The target was a general secretion pathway domain protein from Bacillaceae, or possibly one domain of it.

Target sequence: MRYRMGPLEKEEVAGYIEHRMKQAGAKHPIFTPSALEAIALQSRGWPRVINTLATTCLLYGYQLKKEAIDEEVVRMAAEEMGY

Starting nanobody, numbered sequentially along the chain: QVQLQESGGGLVQAGGSLRLSCAASGSLSDYDSLGWYRQAPGKQRELVAAIYITGKLLYANSVKGRFTISRDNAANTVYLQMNSLKPEDTAVYYCNVIRLELGRPPYDYWGQGTQVTVSS

All structures and changes in binding reported here were predicted, and none was measured.

The first mutant combined D32W in the binder's CDR1 with L100W in CDR3. The starting design could not be placed reliably on the target, so neither residue had known contacts. The variant was predicted to be less able to bind. Two bulky indole rings left the binding mode unresolved, and neither swap was kept.

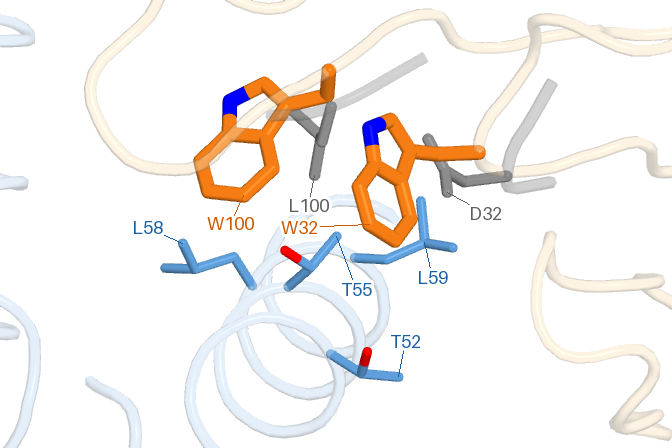
Binder swaps D32W and L100W near target T52, T55, L58 and L59, with old side chains in gray, new ones in orange and target residues in blue. Here and below, any dashes link polar atoms that lie close in one sampled model; the text goes by what most predictions agree on, which may be fewer bonds.

D32F was paired with T54G in CDR2, again at positions without established partners. Together they seemed to diminish the modelled affinity. Trading a charge for an aromatic ring and removing the threonine side chain gave no dependable placement, and both swaps were dropped.

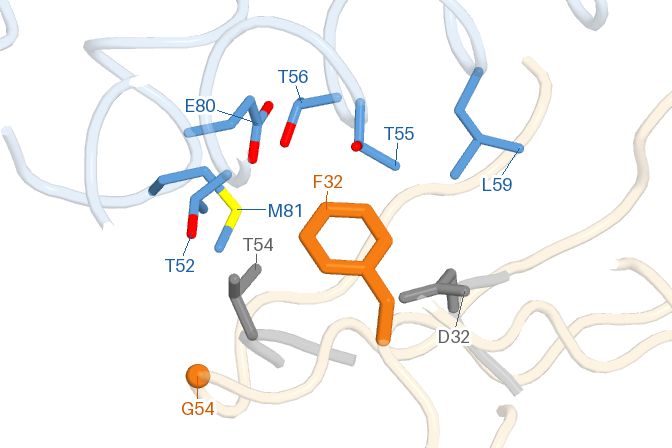
D32F and T54G with target T52, T55, T56, L59, E80 and M81.

G103N and R104H replaced a flexible glycine and a positive side chain in CDR3, whose contacts were likewise unknown. Bearing these swaps, the binder was expected to bind less strongly. Its position remained uncertain, leaving the loss unexplained, and the starting design was retained.

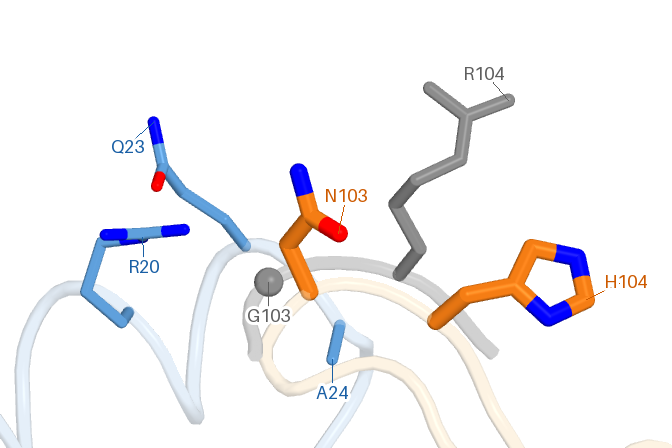
G103N and R104H with target R20, Q23 and A24.

Y52A cut a CDR2 tyrosine with no assigned contacts down to a methyl group. In a word, the prediction was worse. No credible complex emerged to show why, and the tyrosine stayed.

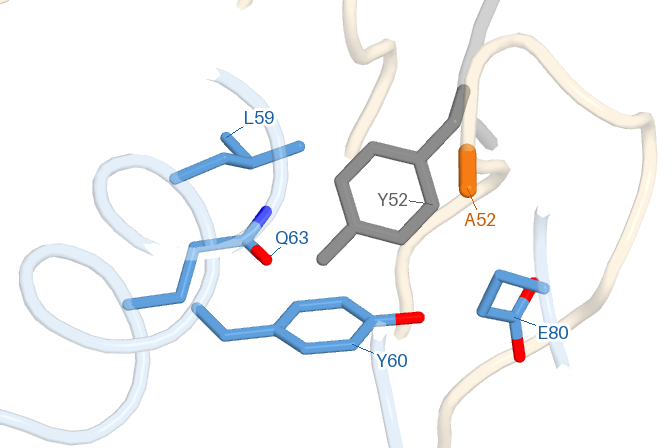
Y52A with target L59, Y60, Q63 and E80.

D108F put a hydrophobic ring in place of a CDR3 aspartate, also without known partners. The variant was thought to be less able to bind. It too lacked a dependable orientation, and the swap was discarded.

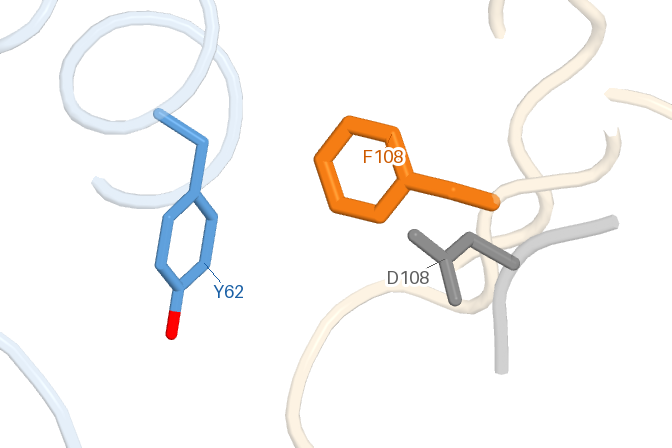
D108F with target Y62.

I53S in CDR2 and L100V in CDR3 shortened two hydrophobic residues whose contacts were undefined. The pair seemed to enhance predicted affinity and gave the best design so far. The binder now settled on the target, with V100 against the helical target residues T55, L58 and L59, while S53 made no consistent contact. A compact, branched side chain plausibly suited this largely nonpolar patch, although the two swaps were not separated here.

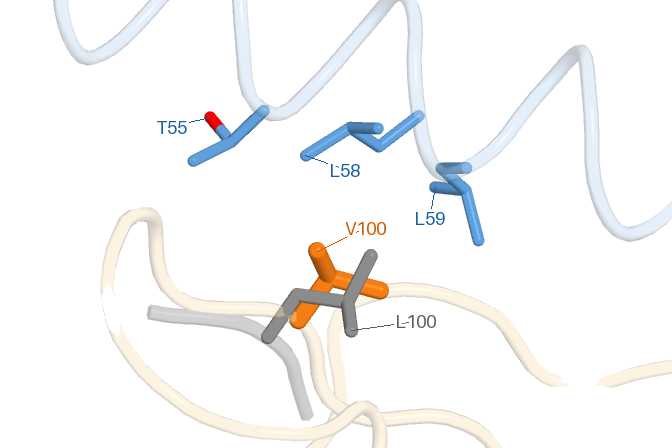
L100V with target T55, L58 and L59.

R104E reversed the charge of a CDR3 residue that only grazed target A24. With this swap, the binder was predicted to bind with about the same strength. Glutamate made the same marginal contact, suggesting that charge mattered little at this edge, and the swap was not adopted.

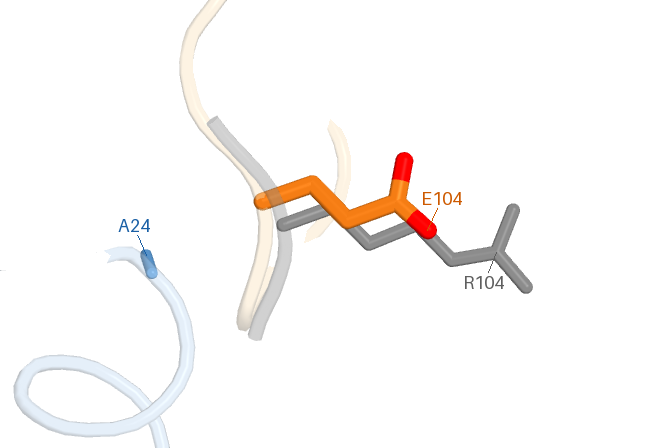
R104E with target A24.

I98S altered a CDR3 isoleucine that lay against target L59, Y62 and Q63. In short, the computed outcome was much worse, and I98 was kept. The mutant no longer had a defined binding mode, probably because a small polar serine could not replace the hydrophobic bulk covering the target's leucine and tyrosine.

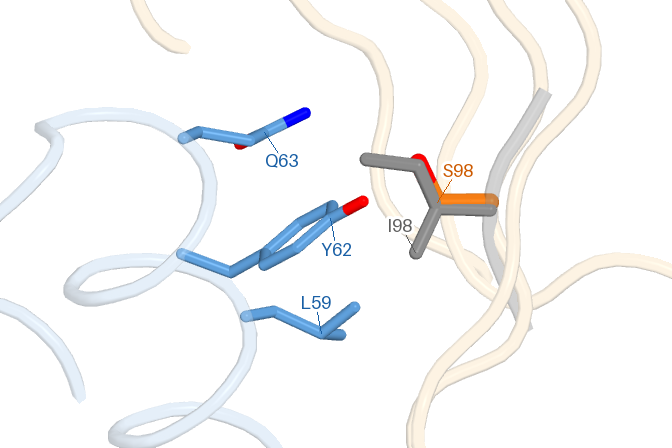
I98S with target L59, Y62 and Q63.

S33Y in CDR1 and Y52W enlarged two binder residues that each touched target L59 and hydrogen-bonded to target Q63. Y52 also rested against target Y60 and Q63. The variant was predicted to be far less able to bind and was set aside. It could not be positioned reliably. Crowding or disrupted hydrogen bonds could have been responsible, but neither swap could be blamed individually.

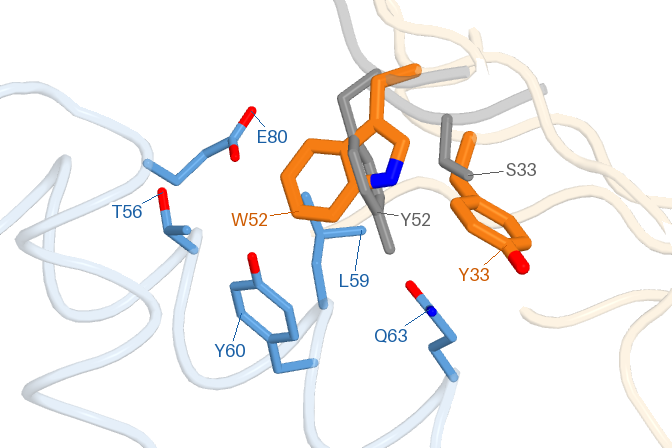
S33Y and Y52W with target T56, L59, Y60, Q63 and E80.

Y52L was combined with V100L, changing the tyrosine beside target L59, Y60 and Q63 and the valine on target T55, L58 and L59. The pair seemed to diminish modelled affinity sharply and was not retained. The complex became ill-defined. Leucine could not hydrogen-bond at position 52 and added bulk at position 100, but the two effects were confounded.

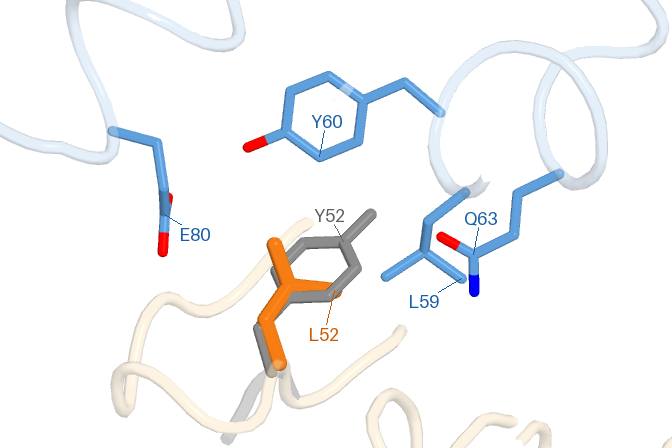
Y52L, laid onto the earlier design's pose, with target L59, Y60, Q63 and E80.

Y52F removed the hydroxyl from the same tyrosine, while L102F enlarged a CDR3 leucine that contacted target R20, N51 and A54 and hydrogen-bonded to R20 through the backbone. Bearing both, the binder was expected to bind much less strongly, so neither was kept. No dependable placement remained. A rigid ring may have fitted the leucine's site poorly, though a contribution from Y52F could not be excluded.

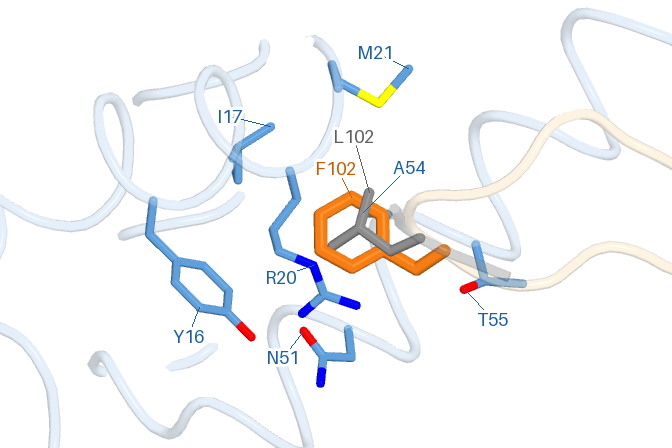
L102F with target Y16, I17, R20, M21, N51, A54 and T55.

D32N neutralized a CDR1 aspartate that only brushed target L59. The prediction, in a word, was better, and this mutant became the best design so far. N32 lightly touched target T55 and L59, and binder L102 gained contact with target M21 and a backbone hydrogen bond to target T55. Contacts from binder T54 to target E80 and from V100 to target T55 were lost. A neutral amide was probably easier to accommodate beside a nonpolar surface, and may have let CDR3 reseat.

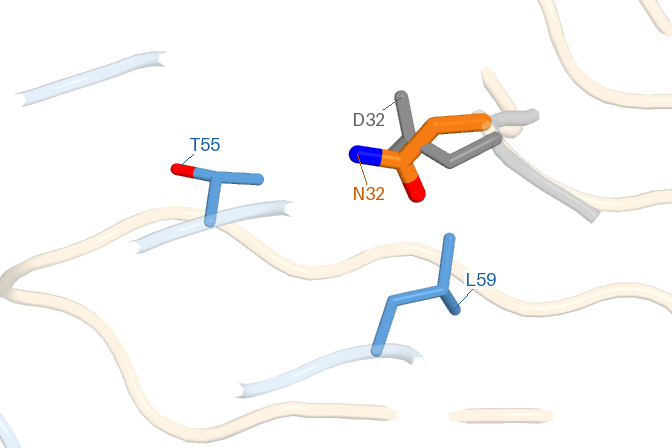
D32N with target T55 and L59.

Y52A and R104E were then tested together. Binder Y52 lay against target L59, Y60 and E80 and hydrogen-bonded to Q63, whereas R104 grazed target A24. The variant was predicted to be better able to bind and became the best design so far, with both swaps carried forward. A52 only skimmed target E80, and E104 remained marginal. Binder L58 now met target Y60, V100 reached target Y62 and L102 reached target L58, while I98 left target Q63. Removing the ring may have allowed this repacking, but neither swap was isolated in this background. Since Y52A alone had scored worse in the starting design, any benefit apparently depended on the other changes.

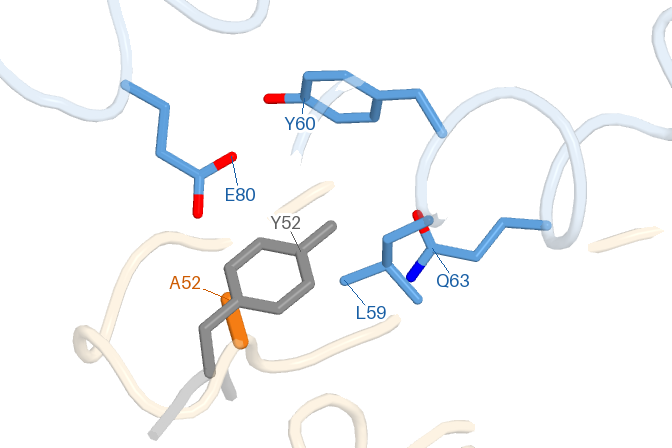
Y52A with target L59, Y60, Q63 and E80.

L58T changed the binder's CDR2 leucine on target Y60, and P105M changed a CDR3 proline on target A24. The pair seemed to reduce predicted affinity greatly and was dropped. T58 made no consistent contact, although M105 still touched A24. Binder L102 gained target N51 but lost target L58, and V100 lost target Y62. Threonine may have been too short to reach Y60, and losing the proline may have loosened CDR3.

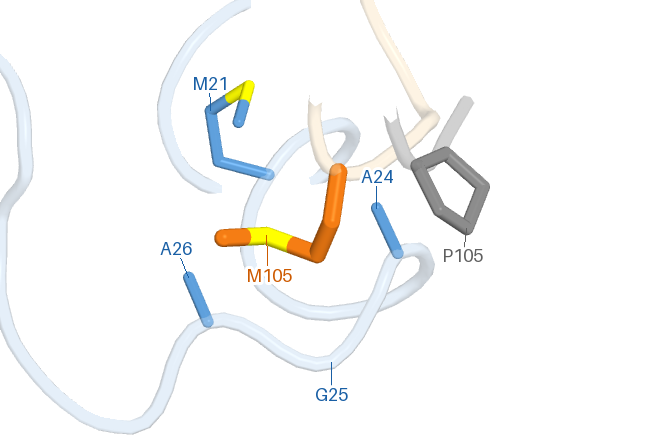
P105M with target M21, A24, G25 and A26.

V100N and L102A altered two CDR3 residues. V100 covered target L58, L59 and Y62, while L102 contacted target R20, M21, A54 and L58, with backbone hydrogen bonds to R20 and T55. With these swaps, the binder was predicted to bind far less strongly, and neither was kept. Its orientation became uncertain, plausibly because a polar amide and a methyl group together supplied too little hydrophobic surface.

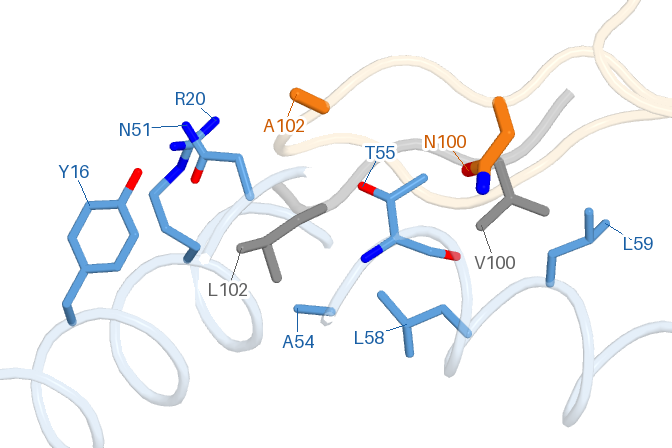
V100N and L102A, laid onto the earlier design's pose, with target Y16, R20, N51, A54, T55, L58 and L59.

S33M replaced the serine that touched target L59 and hydrogen-bonded to Q63, and L102T replaced the leucine among target R20, M21, A54 and L58. Put briefly, the computed result was much worse, and both swaps were discarded. No reliable complex formed in the model. Methionine lacked the serine hydroxyl and threonine was shorter and more polar than leucine, so either could have contributed.

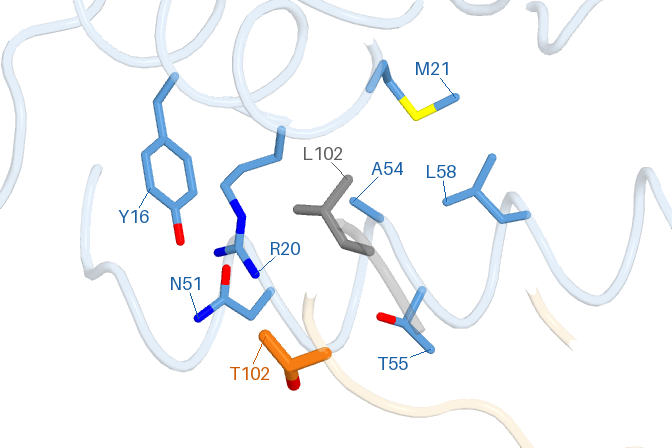
L102T, laid onto the earlier design's pose, with target Y16, R20, M21, N51, A54, T55 and L58.

V100L alone lengthened the binder side chain lying on target L58, L59 and Y62. The variant was predicted to be less able to bind, and valine was retained. Leucine kept target L58 and Y62 but lost L59. This single swap suggested that shape mattered in addition to hydrophobicity, consistent with the earlier gain when V100 arrived alongside S53.

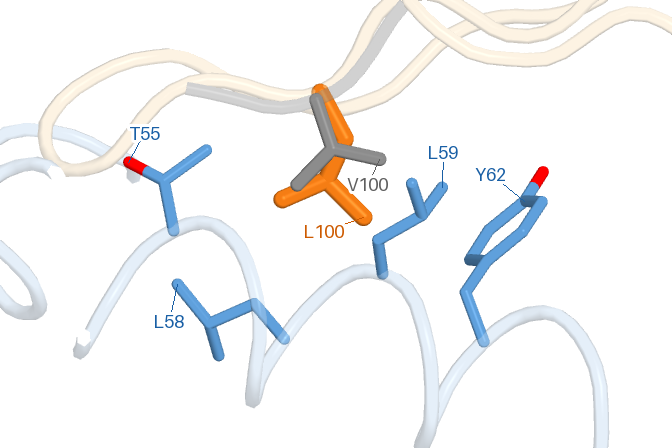
V100L with target T55, L58, L59 and Y62.

S33I changed the serine at target L59 and Q63, and P106V changed a CDR3 proline resting on target Y62. Together they seemed to diminish modelled affinity severely and were not kept. The binding mode was again unresolved, possibly through loss of the hydrogen bond to Q63, the proline's constraint on the loop, or both.

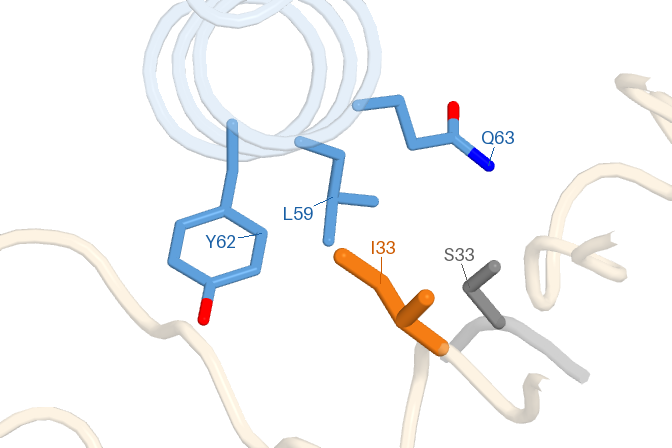
S33I with target L59, Y62 and Q63.

The best design overall carried D32N, Y52A, I53S, L100V and R104E. It was predicted to bind far better than the starting nanobody, with a confidently modelled interface.

Final sequence: QVQLQESGGGLVQAGGSLRLSCAASGSLSDYNSLGWYRQAPGKQRELVAAIASTGKLLYANSVKGRFTISRDNAANTVYLQMNSLKPEDTAVYYCNVIRVELGEPPYDYWGQGTQVTVSS

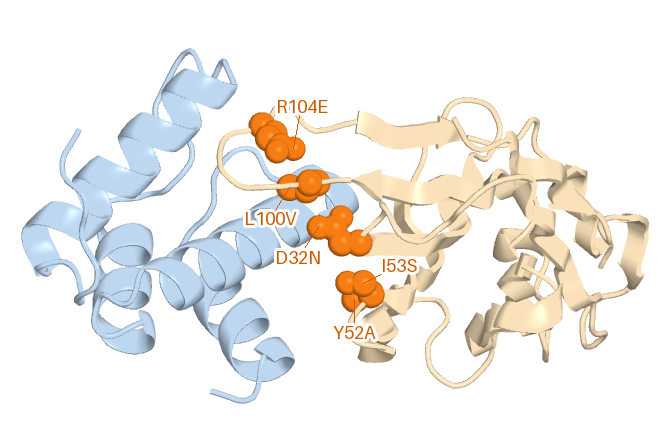
The final complex, with the target in pale blue, the binder in pale orange and side chains differing from the start as orange spheres.

The predictions favored a binder that covered the target's helical L58, L59 and Y62 with closely fitting aliphatic side chains, namely isoleucine at 98 and valine at 100. Leucine at 102 extended this cover to target R20, M21 and A54 and made backbone hydrogen bonds to R20 and T55. Around this core, binder P105 met target A24, P106 and D108 met target Y62, L58 met target Y60, and K56 met target E80. Hydrogen bonds linked binder S33 to target Q63 and D108 to target Y62, while framework Y37 and R45 bonded through backbone atoms to target Q63 and K65, respectively.

The models also preferred neutral asparagine to aspartate at binder position 32, accepted alanine at 52 in the improved background and tolerated either charge at 104. They disfavored serine at 98 and leucine at 100. Every mutant that enlarged S33 or replaced L102, P105 or P106 also fared much worse, so those residues appeared best preserved, although each was changed only alongside another swap.